Student: Which surface does this small binder cover on its target, an iron-sulfur cluster assembly accessory protein from Chloroflexota?

The target sequence is MTTPIQTQAVLLTPAAAEIVRGLLQQRELDPTYALRVYVAGQSCSGLQYGMALDNKPSETDAAFESEGLKVLVDNQSLQFMAGAKIDYIDDERGKGFLFENPNVPPACSCESGTCGSSEN

The starting binder is HHHLLQKYYYQLLKFLKMKKNPRKALRLLRRAQRYLNRRLRYYRRRARRARRYRRRYTVAASMIVDYEDDDGNKTTILLFLYMNIPIPQ

Here is the predicted structure of the unmutated complex.
């Protein structure tokens, strides 16, 4: 068996990985658990994502390793999020995961009358 | 009243492995949605008060949920809700 054609990975920043590792340890989940990430839909604001801790991968899932964690992405979601990076913030802006996705269509952004500007 | 979790429902049934208990799964998701919406509103107000510089950014909230799946295994999921909010200058 040869490896399939290389696909851009879905990766975690160290900050995001530390949060996920903490959840696994707090829940005493064994190393077979992975972070499942998926695309649930699209909106004017961009792609809508979800995540879960999952220990039962499908044979069609893409699996990536990042920061010592396994990341699972189903083949449909991967079409939209290959190459995405998942970050975590905890500051005045909020508390949660952020997705940086090179494949995301520009969000509908209108600022100071300059509609049509793209921003990540 | 539609919400992000209603759009996710069928996808989450697949990943939650609760196909044998769809009513329980829906109850779980509705409870999580209410909690996450309250948290998101709180962070949205804080972000408006704390920042004057214009930047598009995501305000997010997450919740840990434990349950027993269709196979009897204890399973943990991380549900989250986010929105992109332009921060006024």
């Amino acid at each position: 068996m040869t490896t399939p054609i290389q696909t851009q990975a879905v990766l975690l920043t160290p900050a995001a990985a530390e949060i996920v590792r903490g959840l696994l340890q707090q829940r005493e989940l064994d190393p077979t658990y992975a972070l499942r990430v998926y695309v649930a839909g699209q909106s004017c604001s961009g792609l809508q994502y979800g995540m879960a801790l999952d220990n039962k991968p499908s044979e069609t899932d893409a699996a990536f390793e990042s920061e010592g964690l396994k990341v699972l992405v189903d083949n449909q979601s991967l079409q939209f999020m290959a190459g995405a990076k998942i970050d975590y913030i905890d500051d005045e802006r909020g508390k949660g995961f952020l997705f940086e996705n090179p494949n995301v269509p520009p969000a509908c952004s209108c600022e100071s009358g300059t509609c049509g500007s793209s921003e990540n | 009243h539609h919400h992000l979790l209603q759009k996710y429902y069928y996808q989450l049934l697949k990943f939650l492995k609760m196909k044998k208990n769809p009513r329980k799964a829906l109850r779980l998701l509705r409870r999580a949605q209410r909690y996450l919406n309250r948290r998101l509103r709180y962070y949205r107000r804080r972000a408006r008060r704390a920042r004057r510089y214009r930047r598009r950014y995501t305000v997010a909230a997450s919740m840990i949920v434990d349950y027993e799946d269709d196979d009897g295994n204890k399973t943990t999921i991380l549900l989250f809700l986010y929105m992109n909010i332009p921060i006024p200058q």

Tutor: It covers a set of target strands and the neighboring helix that carries Leu23 and Arg27, mainly using two strands and its own first helix. All structures and outcomes here are computed predictions, with nothing measured. Mutated residues are always the binder's, and the partners they touch are the target's.

Student: What happens with Arg51 to Met and Leu78 to Gln? Arg51 is in a loop with no lasting partner, while Leu78, on the second strand, rests against Leu23, Met51 and Phe97.

Tutor: The design ranks lower than the start and has no reliable binding pose. A polar amide probably suits that hydrophobic patch poorly, though either mutation could contribute.

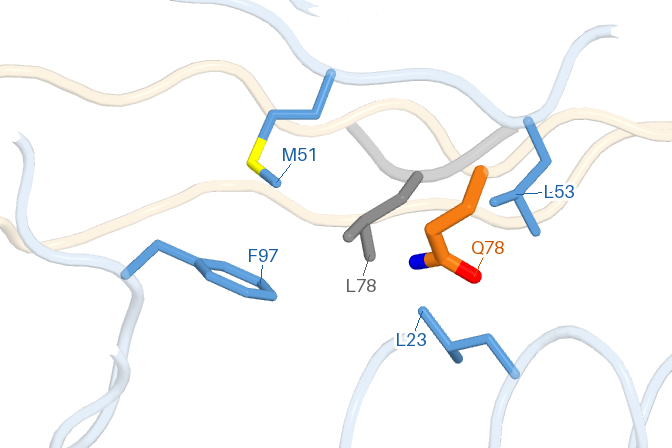
Leu78 to Gln near the target's Leu23, Met51 and Phe97, with the old side chain gray, the new one orange and target residues blue. Throughout, dashed lines are the polar contacts of just the one model drawn; some don't hold up in repeat predictions, and the text doesn't count them.

Student: And Asp69 to Tyr, on the first strand, where the aspartate grazes Lys56?

Tutor: It ranks lower, and the binder cannot be placed with confidence. Replacing a negative charge beside a lysine with a bulky ring may cost more than that light contact suggests.

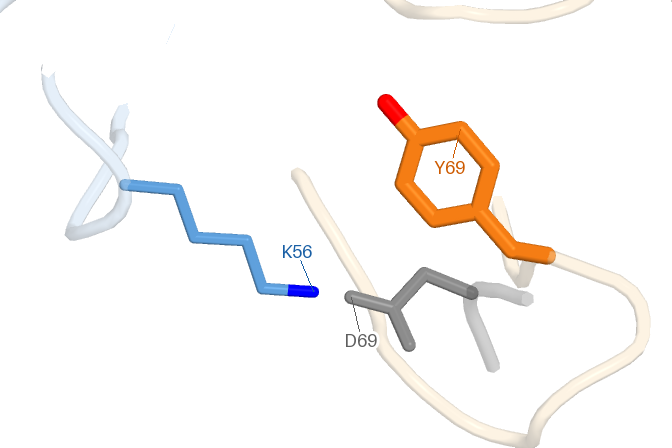
Asp69 to Tyr beside the target's Lys56.

Student: Arg39, in the second helix, just brushes Lys95. What about Arg39 to Met?

Tutor: The ranking hardly moves, so the start remains the current lead. Met39 has no consistent partner, and the arginine seems to add little.

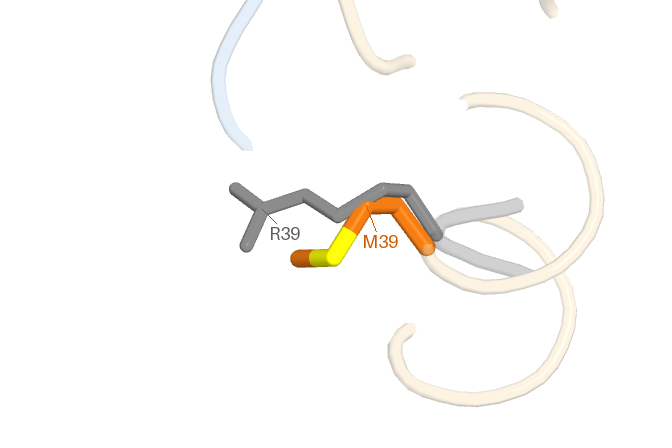
Arg39 to Met, with the old binder laid onto the new pose.

Student: How about Ala47 to Trp with Asp66 to Met? Ala47, in the second helix, has no regular contact; Asp66, on the first strand, forms a salt bridge with Arg27.

Tutor: This pair ranks lower and leaves the pose uncertain. Methionine cannot supply the salt bridge, but the large tryptophan could also be responsible.

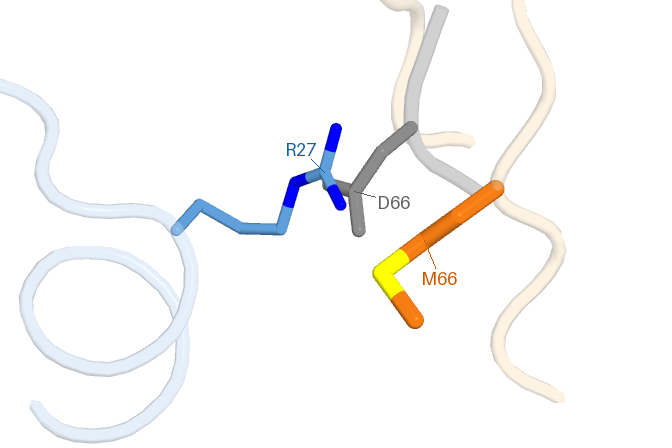
Asp66 to Met beside the target's Arg27.

Student: What of Thr76 to Val and Phe80 to Gln, both on the second strand? Thr76 lies against Arg27 and Leu53, pairing backbones with the latter. Phe80 contacts Tyr49, Gly50, Met51 and Phe99.

Tutor: The design ranks higher and becomes the current lead. Val76 keeps the threonine's contacts, while Gln80 leans on Phe97 and hydrogen bonds to its backbone. The pose shifts, and the binder's first helix now engages through Lys7 and Gln11 instead of Leu4 and Tyr8. The new hydrogen bond may help, as may valine's preference for strands, but their shares cannot be separated.

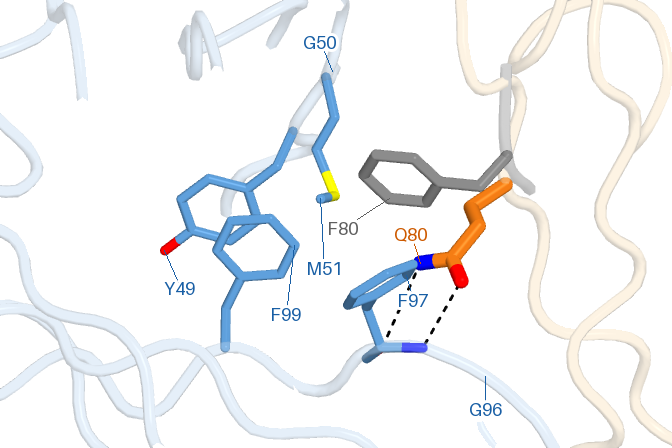
Phe80 to Gln among the target's Tyr49, Met51, Phe97 and Phe99.

Student: From that lead, what do Thr58 to Tyr and Ile77 to Phe do? These strand residues make only glancing contacts, Thr58 with Arg93, and Ile77 with Tyr38, Met51 and Ala52.

Tutor: They rank about level with the lead and are not kept. Tyr58 skims Arg93 and Gly94, and Phe77 settles against Ala52. The pose shifts and the binder's Gln11 and Lys14 lose contacts, perhaps offsetting any gain.

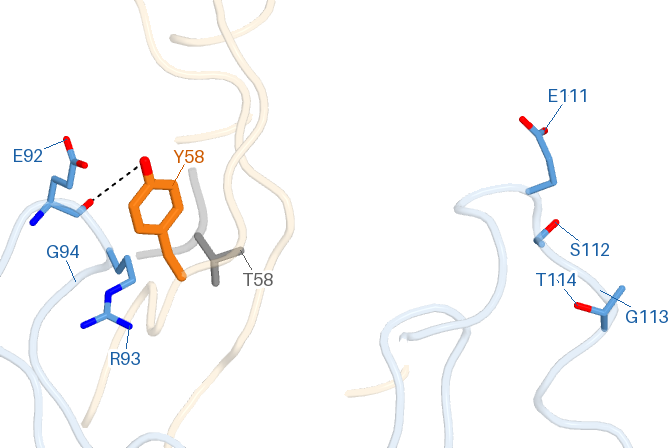
Thr58 to Tyr near the target's Arg93 and Gly94.

Student: Suppose we take Thr58 to Gln with Leu78 to Gln. Thr58 brushes Arg93, and Leu78 now contacts Leu23, Met51, Ala52 and Phe97, with a backbone hydrogen bond to Met51.

Tutor: That ranks far lower, with no dependable pose. Gln78 has now accompanied a drop with different companion mutations, strengthening the inference that this patch needs a hydrophobic side chain.

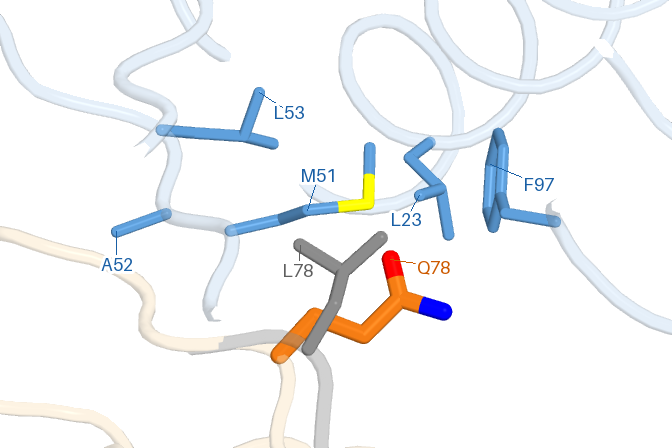
Leu78 to Gln near the target's Leu23, Met51, Ala52 and Phe97.

Student: And Thr75 to Ser with Asn84 to Thr, on the second strand? Thr75 lightly touches Ala52, Leu53 and Asp54, while Asn84 has no stable partner.

Tutor: There is little change in rank, and the lead stands. Ser75 still grazes Leu53 and Asp54, and Thr84 meets Glu111. The shifted pose trades some contacts for others, apparently evenly.

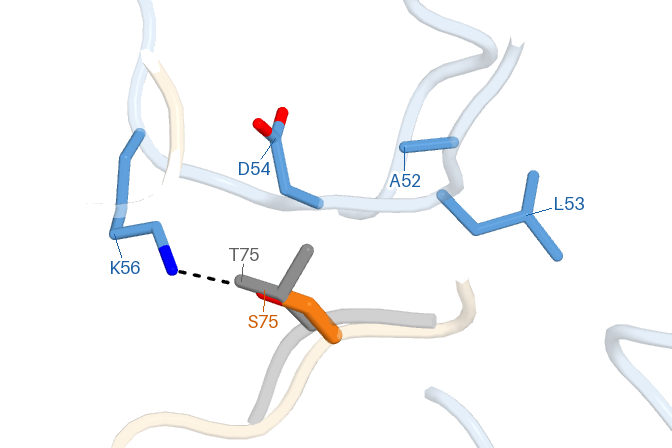
Thr75 to Ser near the target's Ala52, Leu53 and Asp54.

Student: Asp69 now forms a salt bridge with Lys56, and Gln80 has its hold on Phe97. What about Asp69 to Tyr with Gln80 to Ala?

Tutor: The result ranks far lower, and no trustworthy pose emerges. Tyrosine cannot pair charges with the lysine, and alanine lacks glutamine's reach and amide. Since Tyr69 alone lowers the starting design's rank, the alanine's share is unclear.

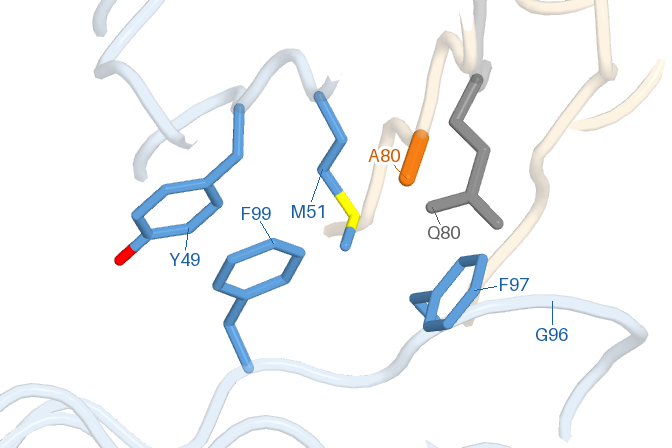
Gln80 to Ala near the target's Met51, Phe97 and Phe99.

Student: How do Tyr10 to Arg and Asp66 to Gln fare? Tyr10, in the first helix, skims Ala40 and Gln48; Asp66 lies against Arg27 in its salt bridge.

Tutor: They rank roughly the same as the lead, which stays. Arg10 brushes Ala40, Gln66 only grazes Arg27, and some first-helix contacts disappear. So this salt bridge looks dispensable, at least alongside Arg10.

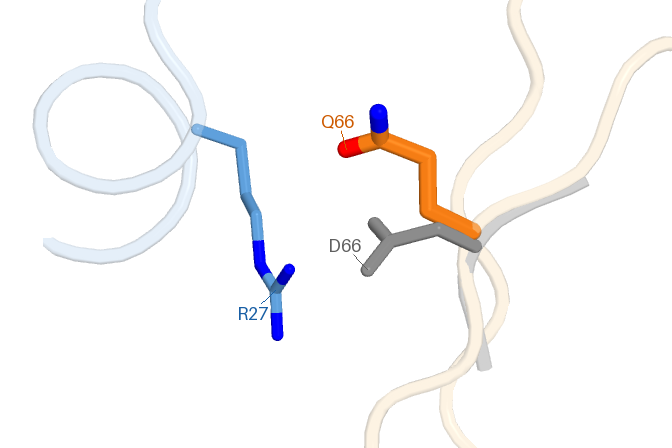
Asp66 to Gln beside the target's Arg27.

Student: What about Tyr8 to Leu? That first-helix tyrosine no longer has a regular partner.

Tutor: It ranks higher, giving a new current lead. Leu8 has no regular partner either, but the pose shifts. The binder's Lys14 gains a salt bridge with the target's Asp74, while its Lys19 loses one with the target's Asp54. The effect is presumably indirect, perhaps through leucine's liking for helices.

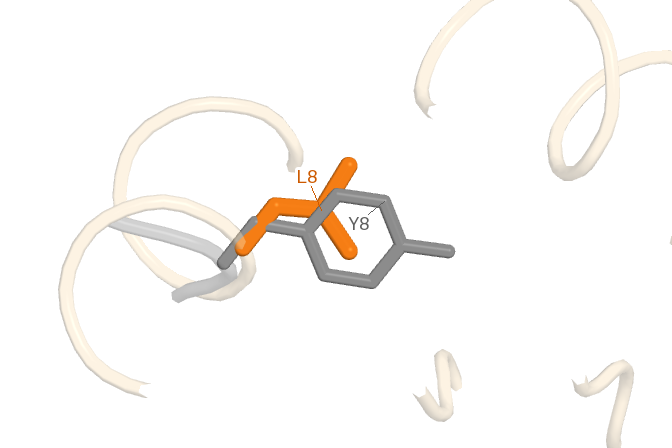
Tyr8 to Leu, with no target residue close enough to draw.

Student: Then Lys7 to Asn with Ala60 to Asn? Lys7, in the first helix, rests on Gln48. Ala60, on the first strand, makes backbone hydrogen bonds with Arg93 and Lys95.

Tutor: This ranks higher, and both mutations enter the lead. Asn7 stays against Gln48 and adds a hydrogen bond to it, a natural match between amides. Asn60 keeps the Lys95 bond and contacts Gly96, but lacks the Arg93 bond. This design alone cannot tell us which mutation helps.

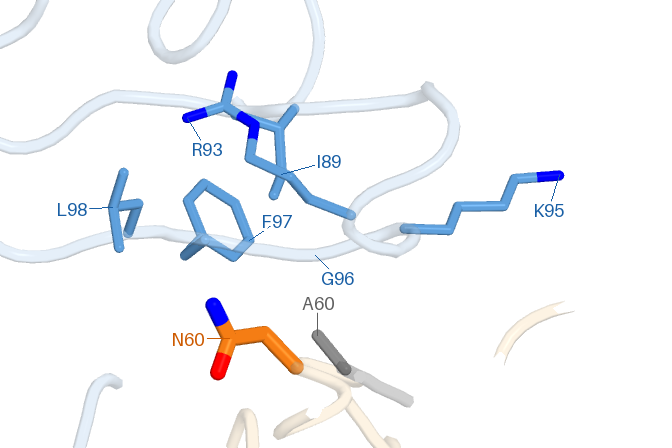
Ala60 to Asn near the target's Arg93, Lys95 and Gly96.

Student: What if we reverse just one, Asn60 to Ala, where the asparagine touches Lys95 and Gly96?

Tutor: The reversal ranks higher and takes over as the lead. Ala60 recovers the Arg93 backbone bond, and the binder's Ser62 gains one with the target's Lys95. A small side chain probably lets the backbones approach more closely. This design differs from the one that introduces Leu8 only by Asn7, so that mutation earns credit of its own.

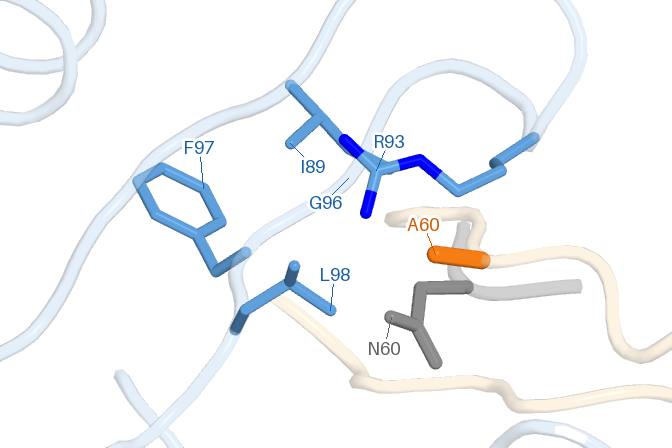
Asn60 to Ala near the target's Arg93, Gly96 and Phe97.

Student: What about Leu4 to Phe in the first helix and Arg54 to Gly in a loop? Neither has a lasting target contact in the lead.

Tutor: Together they rank far lower. The new residues have no lasting contacts either, yet the binder's Ser62, Asn73 and Gln80 each lose an interaction. Glycine might loosen the loop, but the contacts leave the cause unresolved.

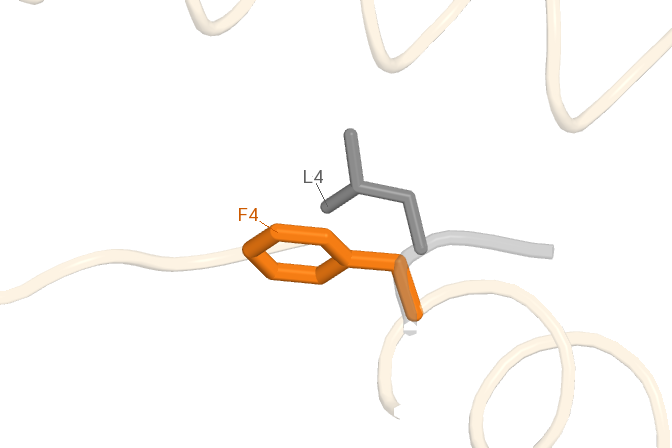
Leu4 to Phe, with no target residue close enough to draw.

Student: And Val65 to Ile, at a first-strand position with no consistent target partner?

Tutor: Far lower is where it ranks. Ile65 also stays off the target, while the binder's Met18, Asn73 and Thr75 lose contacts. The extra carbon may disturb the binder's own packing, though the interface offers no direct explanation.

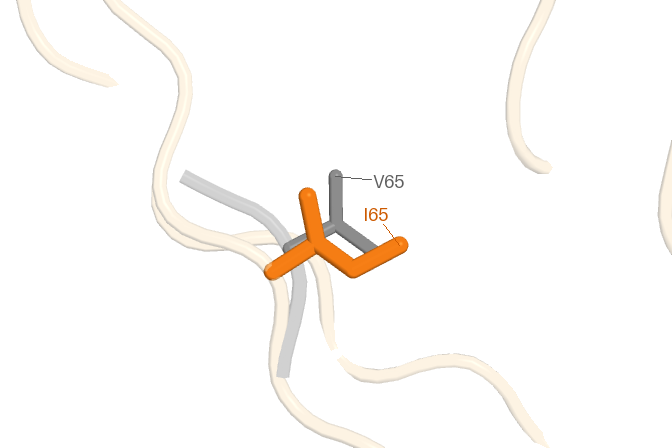
Val65 to Ile, with no target residue close enough to draw.

Student: Its neighbor Ile64 sits against Leu23. What does Ile64 to Thr do?

Tutor: It ranks lower. Thr64 hydrogen bonds to Arg27 instead of covering Leu23, and the binder's Ala60 and Ser62 lose their backbone bonds to the target. The polar contact seems a poor substitute for hydrophobic packing.

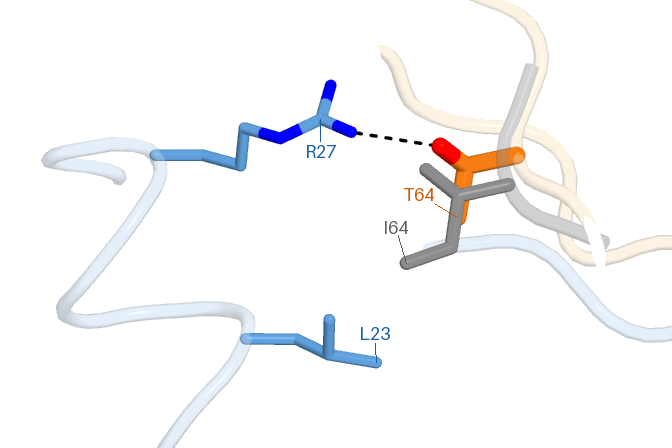
Ile64 to Thr near the target's Leu23 and Arg27.

Student: How about Arg54 to Gly with Asp69 to Glu? Arg54 has no regular partner, and Asp69 has its salt bridge with Lys56.

Tutor: The pair ranks lower. Glu69 keeps the salt bridge and rests against Lys56, and Gly54 finds no partner, but the pose shifts and the binder's Lys19 and Ala60 lose hydrogen bonds. Gly54 is a suspect, given its earlier appearance, although the longer acid could also matter.

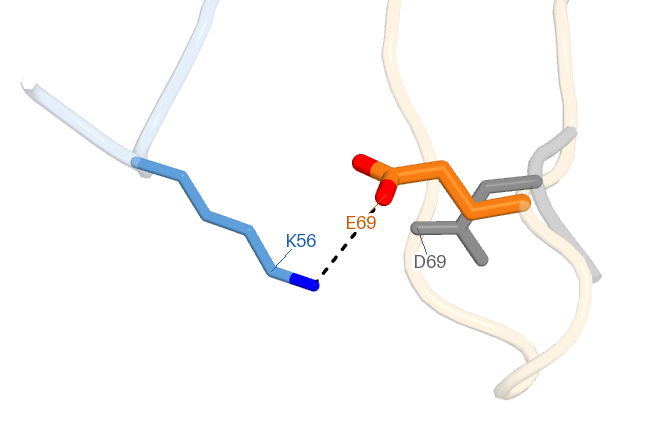
Asp69 to Glu beside the target's Lys56.

Student: And Phe15 to Leu with Leu78 to Val? Phe15, in the first helix, covers Arg36, Tyr38 and Ala52. Leu78 contacts Leu23 and Met51, pairing backbones with the latter.

Tutor: This design ranks far lower. Leu15 no longer reaches Arg36, and Val78 keeps Met51 and meets Phe97 but gives up Leu23. The binder's Gln11 and Lys14 lose contacts too. Both replacements are smaller hydrophobic residues, so size probably matters at one site or both.

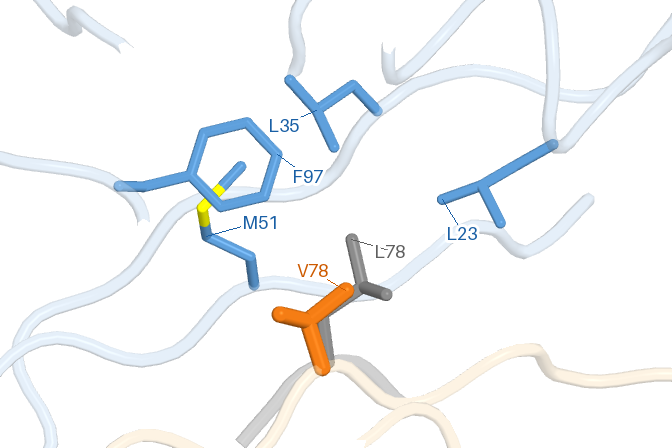
Leu78 to Val near the target's Leu23, Met51 and Phe97.

Student: Which design is best overall?

Tutor: The one that restores Ala60. It carries Lys7 to Asn, Tyr8 to Leu, Thr76 to Val and Phe80 to Gln, ranks far higher than the start, and has a confidently predicted interface.

Its sequence is HHHLLQNLYYQLLKFLKMKKNPRKALRLLRRAQRYLNRRLRYYRRRARRARRYRRRYTVAASMIVDYEDDDGNKTVILLQLYMNIPIPQ

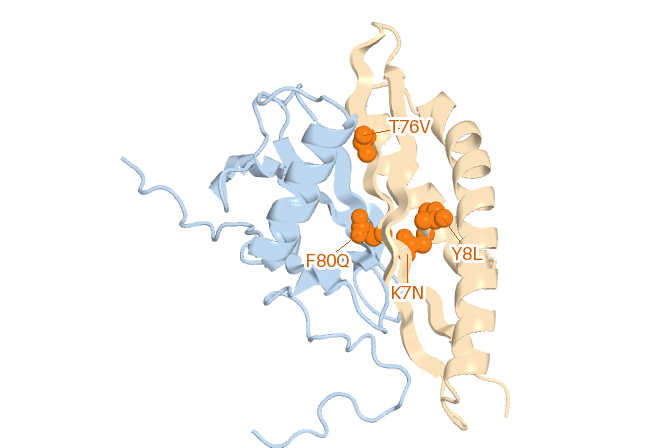
The whole final complex, with the target pale blue, the binder pale orange and side chains that differ from the start as orange spheres.

Student: So what does this target want from a binder?

Tutor: The predictions favor backbone pairing supported by hydrophobic side chains. The binder's Val76 and Leu78 pair with the target's Leu53 and Met51, and its Ile64 and Leu78 cover the target's Leu23. A small residue at binder position 60 suits pairing along the target's Arg93 and Lys95, and the binder's Gln80 fits beside the target's Phe97.

In the binder's first helix, they favor Asn7 against the target's Gln48 and Leu8 beside it, with Gln11, Lys14, Phe15 and Met18 gathered around the target's Tyr38. An acid at binder position 69, facing the target's Lys56, appears more important than one at 66.

They weigh against polar replacements at binder positions 64 and 78, tyrosine at 69, and shrinking 15 and 78 together. Even away from the interface, isoleucine at 65 is best avoided, and probably glycine at 54.